# Nanobody variants against NusB

The target was the transcription antitermination protein NusB from Alphaproteobacteria.

Target sequence: MVEPKKPFMRKPPPKTGDKKPGDRKANRRGAARLAAVQALYQMDIGGAGIDDTFAEFESHWIGNEVEGDQYLPAEAAFFRDIVSGVVRDQTKLDPLIDEALAKGWPLARIDAIIRAVMRAGAYELEHRKDIPARVVVSEYVDVAHAFVEKDETGMVNAVLDQIARQFRADEFTK

Starting nanobody, numbered sequentially rather than by an antibody scheme: QVQLQESGGGLVQPGGSLRLSCAASGTFFPIPRMGWYRQAPGKERELVASITIARRAKYAESVEGRFTISRDNVKNTLYLQMNSLKPEDTAMYYCRDDFEGSWGQGTQVTVSS

Here is the predicted structure of the unmutated complex.
């Protein structure tokens, strides 16, 4: 199976795969994270408001229901939580991301898609303690692979790992 | 439902230049990965250049240094600037959404003296 881990918004829209319980549940959460990153990117470069962005993404989700893989209310709520949480918390999160970036690489100079991934990952690390930090970091590195190449995904990994250690020090002790 | 429309092909002398464009429609978000491909008569379609949404570009060895791929993520448009054209560059050129696999219909480039 699958996956055609690929589609675009509908796949955040929502999605057939394998690691944890072998599949599809991981794909649905991954699709929601991918969708959240795309939404944040579009708001950043296109100036769209959050309500219009939600309407557009949810229209694609509902209207493009994938056979055998319905987008459940929980996945839509997860998408909305990430997007609205980043918007709400950005003034707190951005300085932490800036501190984790290498000197000479301010957040404003990073490509907007990479910035969106880092913001979404940082928010989830702060707010979703129900998900292990190493899983969150790995999931956002995987999302970044849809958009960018290895050296940029390495940057995402390094930044989010540092932020994870700040928000969740107890997950990193023995 | 992404639709891709190429333009800018034509007849040009060796050493000349052309700029191809590909307009993407039917999508709200910029396509994560896009590419230019070409197919000469009797040959298989081959990658010419690809580019990510973060504008990281890759080129086939045969065109590196002569061709430049770029994109405008606000207009959702892909470009290929082709300089120092050679007869070997003669082909139908296709725009592709490398994320979902959609193809344009192609634009002909002919390099002939």
């Amino acid at each position: 199976m699958v996956e055609p881990k690929k589609p675009f918004m509908r796949k955040p829209p929502p999605k057939t795969g394998d690691k944890k319980p072998g599949d599809r549940k991981a794909n649905r959460r991954g699709a929601a994270r991918l969708a959240a990153v795309q939404a944040l990117y579009q708001m950043d470069i296109g100036g769209a408001g959050i309500d219009d962005t939600f309407a557009e993404f949810e229209s694609h989700w509902i209207g493009n229901e994938v056979e055998g893989d319905q987008y459940l209310p929980a996945e839509a709520a997860f998408f909305r939580d990430i997007v609205s949480g980043v918007v709400r918390d950005q003034t707190k999160l951005d300085p932490l991301i800036d501190e984790a970036l290498a000197k000479g690489w301010p957040l404003a100079r990073i490509d907007a898609i990479i910035r969106a991934v880092m913001r979404a990952g940082a928010y989830e690390l702060e707010h979703r303690k129900d998900i292990p930090a190493r899983v969150v970091v790995s999931e956002y590195v995987d999302v970044a692979h849809a958009f960018v190449e290895k050296d940029e995904t390495g940057m995402v990994n390094a930044v989010l790992d540092q932020i994870a250690r700040q928000f969740r020090a107890d997950e990193f002790t023995k | 439902q992404v639709q891709l429309q190429e333009s800018g092909g034509g007849l040009v002398q060796p050493g000349g230049s052309l700029r191809l464009s590909c307009a993407a429609s039917g999508t709200f978000f910029p396509i994560p990965r896009m590419g230019w491909y070409r197919q000469a008569p009797g040959k298989e379609r081959e990658l010419v250049a690809s580019i990510t949404i973060a504008r990281r570009a890759k080129y086939a060895e045969s065109v590196e240094g002569r061709f430049t791929i770029s994109r405008d993520n606000v207009k959702n448009t892909l470009y290929l600037q082709m300089n120092s054209l050679k007869p070997e560059d003669t082909a139908m050129y296709y725009c592709r959404d490398d994320f979902e696999g959609s193809w344009g219909q192609g634009t002909q480039v002919t390099v002939s003296s």

All structures and outcomes described here were computed, and no binding was measured.

## The CDR2 and CDR3 loops

The first variant changed the binder's Ala54 to Leu in CDR2. The starting design, which served as the initial template, had no reliable placement on the target, so Ala54 had no assignable partners. After the edit, the binder was predicted to hold the target more loosely. It remained unplaced, leaving no structural explanation.

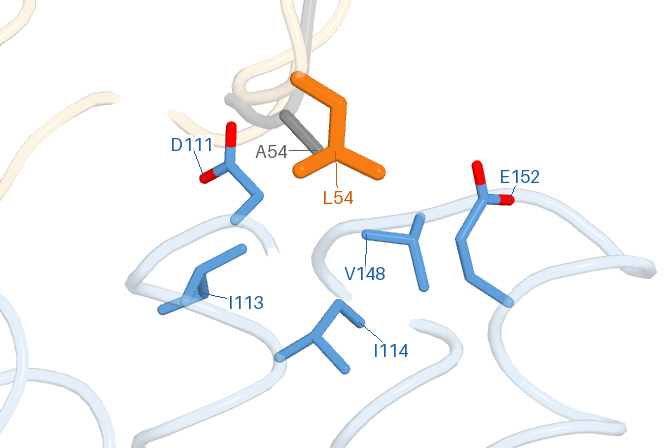
Ala54 to Leu near the target's Asp111 and Ile113, with the old side chain gray, the new one orange and target residues blue. Throughout, dashed lines are the polar contacts of just the one model drawn; a bond that most other predictions lack is treated as absent in the text.

In CDR3, the binder's Phe99, likewise without known partners, was changed to Val. Predicted binding went up, and this variant became the template. The binder now adopted a defined position, although Val99 only grazed the target's Arg10. So small a contact suggests an indirect benefit, perhaps from removing a bulky ring.

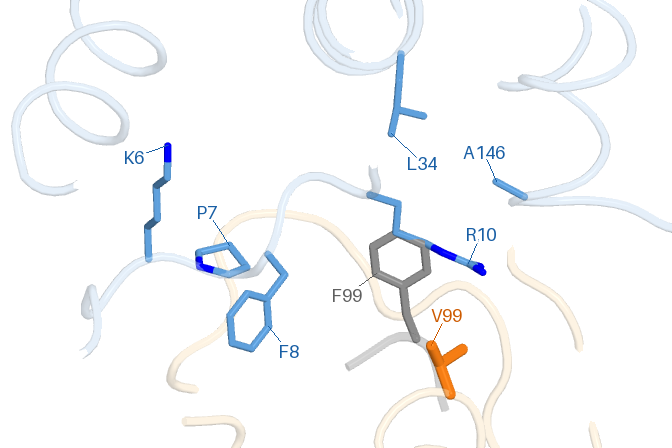
Phe99 to Val, with the target's Phe8, Arg10 and Leu34.

## CDR1 and the target's helices

The binder's Phe29, which lay against the target's Gln38, Tyr41, Gln42 and Phe147, was changed to Tyr. Carrying this edit, the modelled complex appeared far less stable than the template, and the binder could no longer be placed reliably. In that arrangement, the added hydroxyl may have lacked room or a hydrogen-bonding partner.

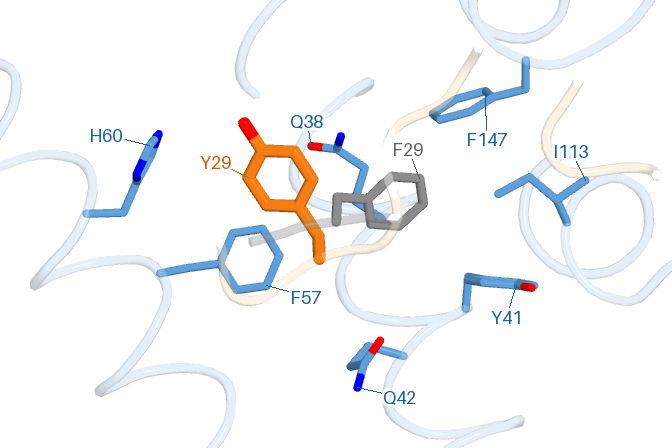
Phe29 to Tyr, with the target's Gln38, Tyr41, Gln42 and Phe147.

The next variant combined Pro32 to Leu with Arg33 to Lys. The proline had rested on the target's Phe147, while the arginine brushed its Glu149. Together the edits produced a large loss in predicted binding, and no dependable arrangement remained. Leucine lacks proline's backbone constraint and lysine offers fewer hydrogen bonds than arginine, but their effects could not be separated.

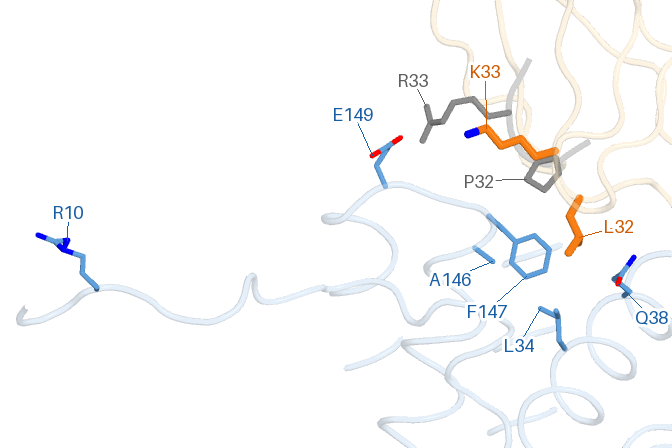
Pro32 to Leu and Arg33 to Lys, with the target's Ala146, Phe147 and Glu149.

Pro32 to Leu was then paired with Phe28 to Tyr. Alongside the proline's contact with Phe147, the binder's Phe28 had packed against the target's Glu56, Phe57 and His60 and made a backbone hydrogen bond to its Gln42. With both edits in place, the binder was predicted to underperform the template badly, and its position became uncertain. The shared leucine was a suspect, although the tyrosine could also have contributed.

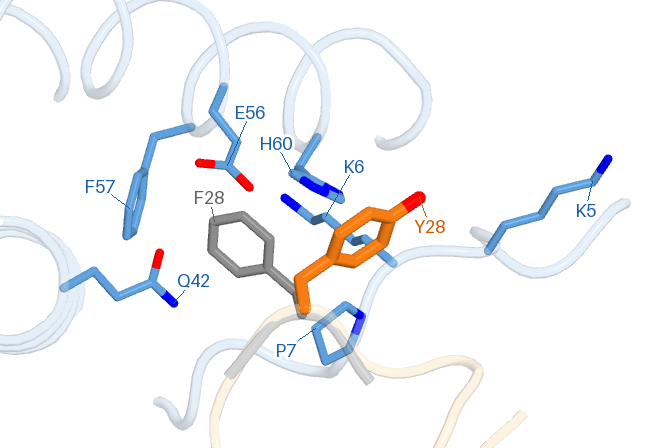
Phe28 to Tyr, overlaid on the template's pose, with the target's Gln42, Glu56, Phe57 and His60.

The binder's Arg33, lightly touching the target's Glu149, was next changed on its own to Asp. The prediction was for a much poorer binder, with no settled position. Replacing a positive charge with a negative one beside a glutamate probably introduced repulsion.

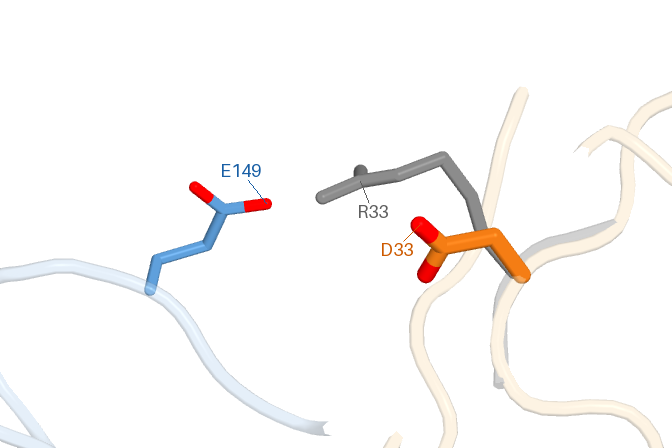
Arg33 to Asp, overlaid on the template's pose, with the target's Glu149.

Another variant joined Thr27 to Gly with Phe28 to Ile. The threonine had no persistent partner, whereas the phenylalanine met the target's Gln42, Glu56, Phe57 and His60. After these edits, the binder was expected to hold on far more loosely, and no convincing complex emerged. Glycine may have made the loop too flexible, but neither edit was examined alone.

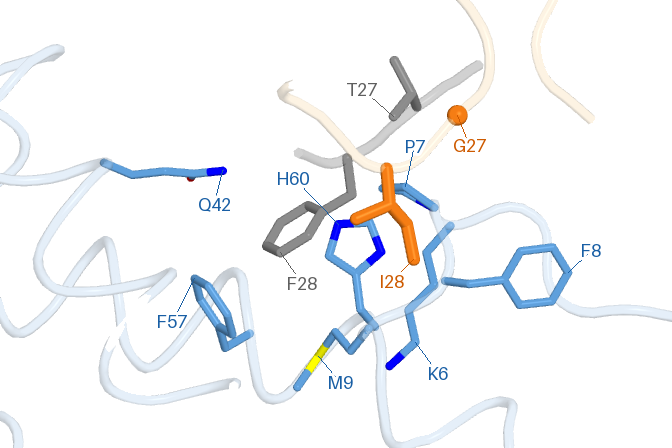
Thr27 to Gly and Phe28 to Ile, overlaid on the template's pose, with the target's Gln42, Phe57 and His60.

The binder's Pro30, which leaned on the target's Tyr41, was changed to Val. Computed binding rose, and the edit was carried forward. Val30 packed against both Tyr41 and Gln42 and formed a backbone hydrogen bond to the latter. Unlike proline, valine has a backbone NH and permits more conformations, which may have let the loop settle differently.

The binder also shifted. Its Phe29 left the target's Tyr41, Gln42 and Phe147 for Phe57 and His60, and its Arg33 gained a hydrogen bond to the backbone of the target's His145.

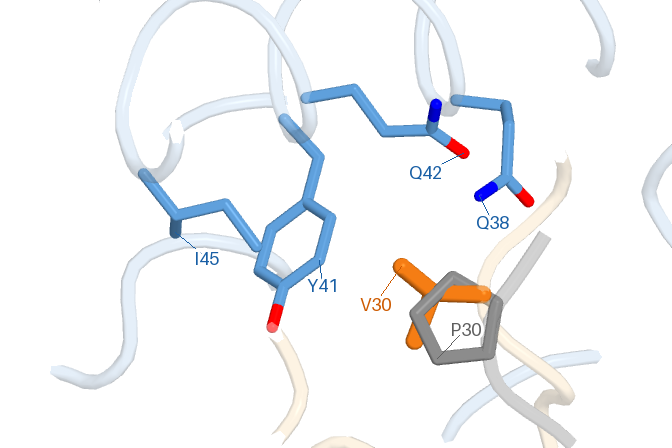
Pro30 to Val, with the target's Gln38, Tyr41, Gln42 and Ile45.

The following edit was Val30 to Asn, at the same contact with the target's Tyr41 and Gln42. The modelled complex appeared much less stable than the template and lost its defined geometry. Asparagine also has a backbone NH, so that feature was evidently insufficient. The position probably needed a nonpolar side chain against the tyrosine ring.

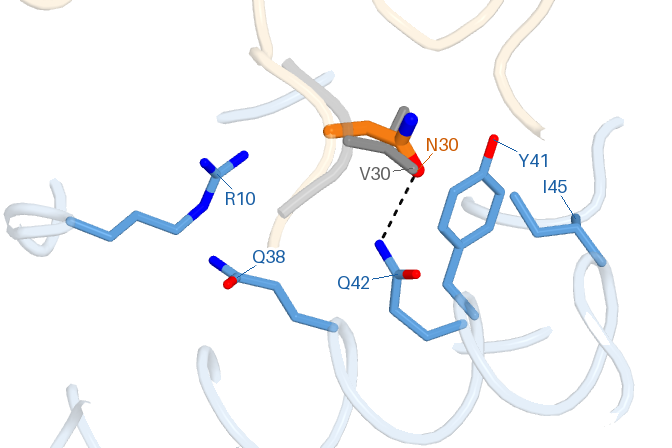
Val30 to Asn, with the target's Gln38, Tyr41 and Gln42.

## The patch formed by Tyr41, Ile113 and Phe147

In CDR2, the binder's Ile53 sat against the target's Tyr41, Ile113 and Phe147. Changing Ile53 to Phe produced a large loss in predicted binding and left the binder without a reliable position. Although phenylalanine is also hydrophobic, its rigid ring may have been too large for this patch.

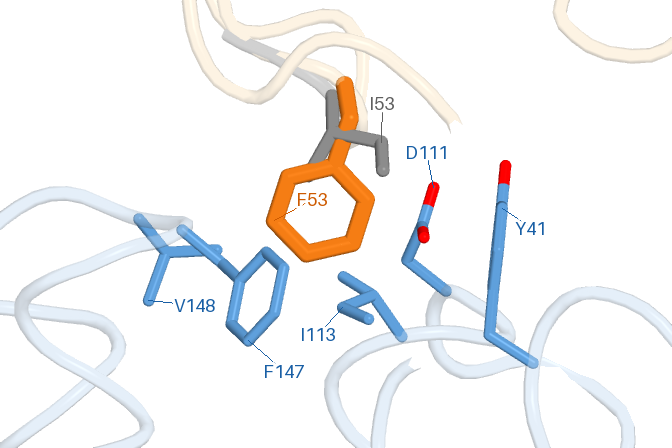
Ile53 to Phe, overlaid on the template's pose, with the target's Tyr41, Ile113 and Phe147.

The same contact was altered by changing Ile53 to Glu. With glutamate in place, the binder was predicted to fall far short of the template, again with no trustworthy placement. Burying a carboxylate among these largely nonpolar side chains would probably cost hydration without supplying a compensating charge.

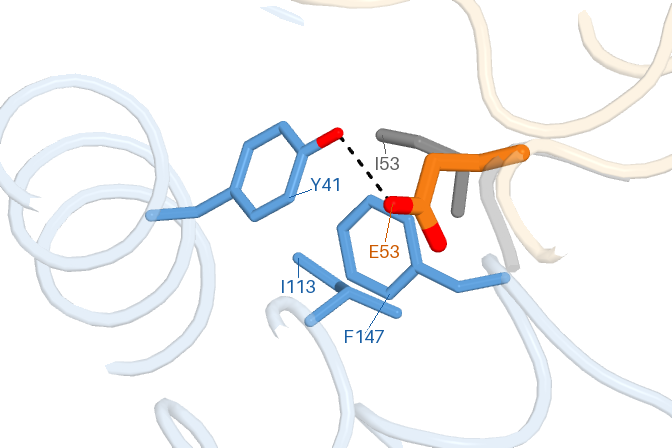
Ile53 to Glu, with the target's Tyr41, Ile113 and Phe147.

## CDR1 beside Phe57 and His60

The binder's Phe28, now packing on the target's Glu56 and Phe57 with its backbone bonded to Gln42, was changed to Leu. The result was probably a better binder according to the prediction, and it became the template. Leu28 kept those contacts and added His60, suggesting that a smaller aliphatic side chain fitted more easily.

As the binder moved, its Phe29 exchanged the target's His60 for Ala35, and its framework residue Asn73 reached the target's Tyr41. Val30 lost its backbone hydrogen bond to Gln42, so that bond was apparently dispensable.

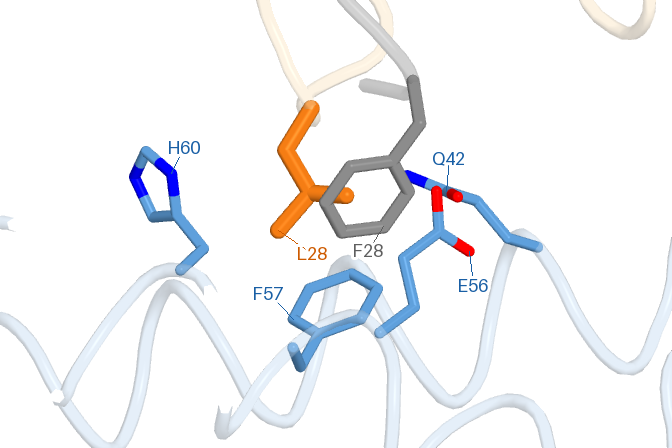
Phe28 to Leu, with the target's Gln42, Glu56, Phe57 and His60.

Leu28 to Val was then combined with Phe29 to Tyr. The leucine had the contacts just described, and the phenylalanine lay against the target's Leu34, Ala35, Gln38 and Phe57. After both edits, the binder was predicted to hold the target more tightly, and both were kept.

The binder shifted again, with Val28 preserving the leucine's contacts. Tyr29 gave up Leu34, added the target's Phe8 and Met9, and hydrogen bonded to its Trp61. Tyrosine had been unfavorable here earlier, but the ring now occupied different surroundings, where its hydroxyl could plausibly find a partner. The gain could not be assigned to either edit alone.

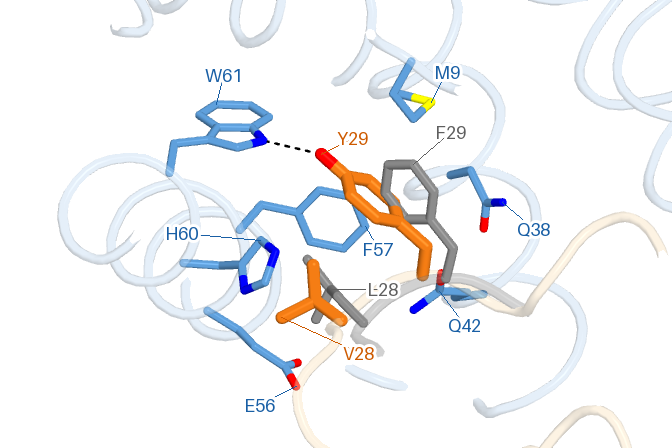
Leu28 to Val and Phe29 to Tyr, with the target's Met9, Gln38, Phe57, His60 and Trp61.

The binder's Val28, in contact with the target's Gln42, Glu56, Phe57 and His60, was next changed back to Phe. Predicted binding dropped sharply. Phe28 retained the same partners, but the binder moved, and its Tyr29 lost the target's Phe8 and Ala35 along with the hydrogen bond to Trp61. A new bond from the binder's Arg33 to the backbone of the target's Ala146 did not compensate. The larger side chain probably displaced its neighbor from a favorable position.

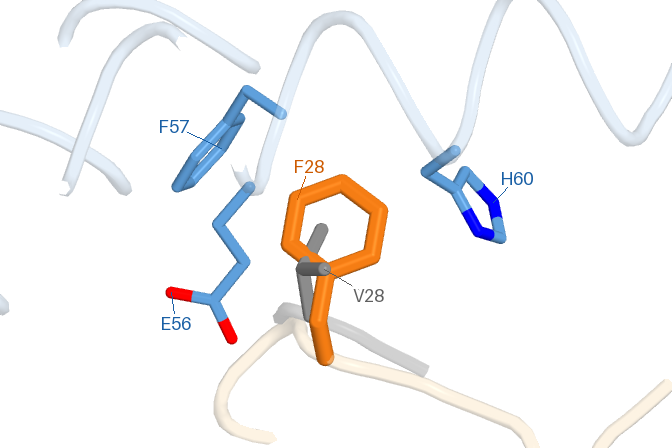
Val28 to Phe, with the target's Glu56, Phe57 and His60.

## Contacts around Phe147 and the acidic residues

The binder's Ile53, still against the target's Tyr41, Ile113 and Phe147, was changed to Val. Carrying this edit, the modelled complex appeared far less stable. Val53 touched the same residues, but in CDR1, Tyr29 lost the target's Phe8 and Val30 no longer packed on its Gln42. These changes only partly explain so large an effect. Together with the phenylalanine and glutamate variants, the result suggested a need for both the size and the hydrophobicity of isoleucine.

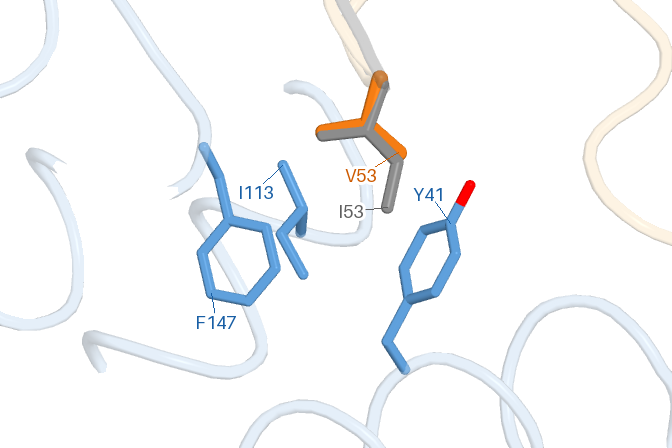
Ile53 to Val, with the target's Tyr41, Ile113 and Phe147.

The binder's Arg55, which made only glancing contact with the target's Asp111, was changed to Glu. This produced a loss in predicted binding. Glu55 found no lasting partner, the binder shifted, and the neighboring Arg56 lost its packing on the target's Glu149 and its salt bridge to Asp151. A negative charge was probably unwelcome near this acidic surface.

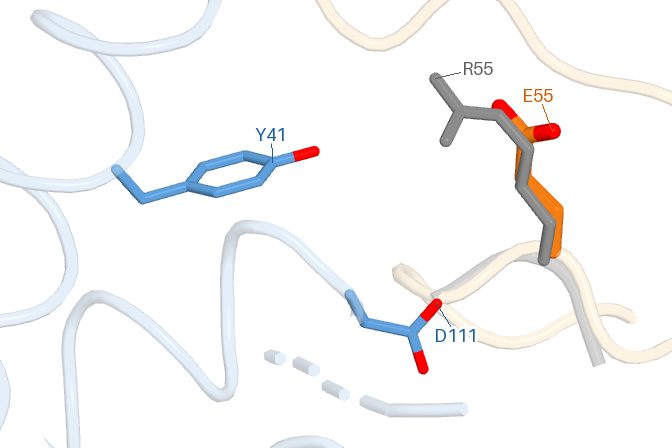
Arg55 to Glu, with the target's Tyr41 and Asp111.

In CDR1, Pro32 to Leu was combined with Arg33 to Gln. The proline rested on the target's Phe147, while the arginine by now formed a salt bridge to Glu149 and hydrogen bonds to the backbone of His145 and Val148. With both edits, the binder was predicted to underperform the template severely and could not be positioned with confidence. Glutamine cannot form the salt bridge, but every variant containing Leu32 had fared poorly, so the cause remained ambiguous.

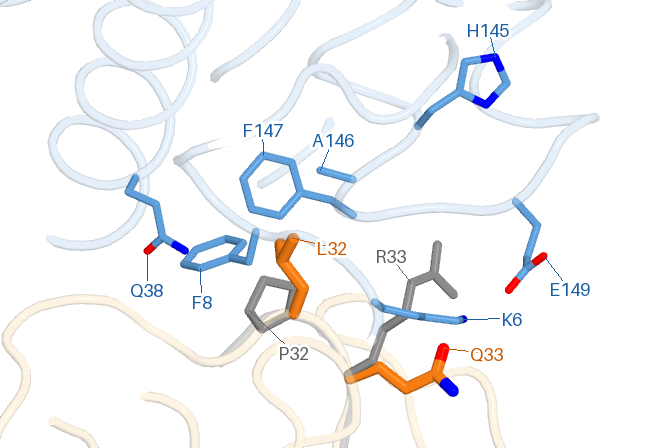
Pro32 to Leu and Arg33 to Gln, overlaid on the template's pose, with the target's His145, Phe147 and Glu149.

The binder's Arg56, which packed on the target's Glu149 and formed salt bridges to Asp151 and Glu152, was changed to Pro. The prediction indicated a much weaker binder with no well-defined complex. Proline removed the positive charge and may also have distorted CDR2.

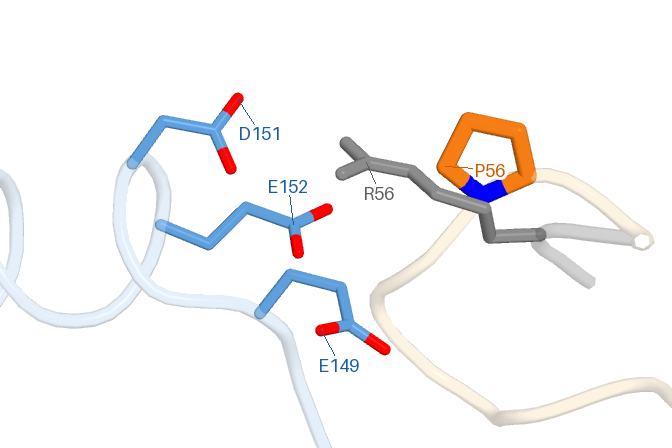
Arg56 to Pro, overlaid on the template's pose, with the target's Glu149, Asp151 and Glu152.

## The interface as a whole

The best design was the variant that introduced Val28 and Tyr29. Relative to the start, it carried Phe28 to Val, Phe29 to Tyr, Pro30 to Val and Phe99 to Val. It was predicted to bind far better, with a confidently modelled interface.

Final sequence: QVQLQESGGGLVQPGGSLRLSCAASGTVYVIPRMGWYRQAPGKERELVASITIARRAKYAESVEGRFTISRDNVKNTLYLQMNSLKPEDTAMYYCRDDVEGSWGQGTQVTVSS

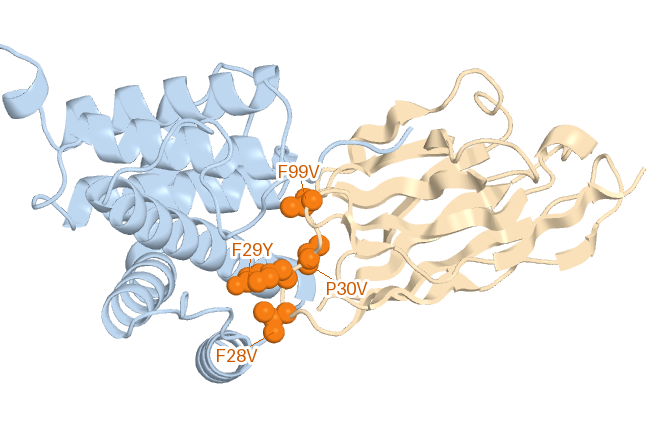
The final complex, with the target pale blue, the binder pale orange and side chains that differ from the start shown as orange spheres.

The predictions favored a binder that gripped NusB through CDR1 and CDR2. Position 28 suited a modest aliphatic side chain against the target's Glu56, Phe57 and His60. With valine there, Tyr29 could reach the target's Phe8 and Met9 and hydrogen bond to Trp61. Position 30 favored valine against Tyr41 and Gln42, and position 53 favored isoleucine against Tyr41, Ile113 and Phe147. The binder's Pro32 also covered Phe147, although it was never replaced alone.

On the target's acidic side, the predictions favored arginine at binder position 33 for Glu149 and at position 56 for Asp151 and Glu152. The binder's Ala54 added packing on the target's Asp111, and its framework residues Asn73 and Val74 met Tyr41 and Ile45. Away from the main contacts, valine was preferred to phenylalanine at position 99.

The choices to avoid, by these predictions, were a bulky ring at position 28, asparagine at 30, a larger, smaller or charged replacement at 53, negative charge at 33 or 55, and proline at 56.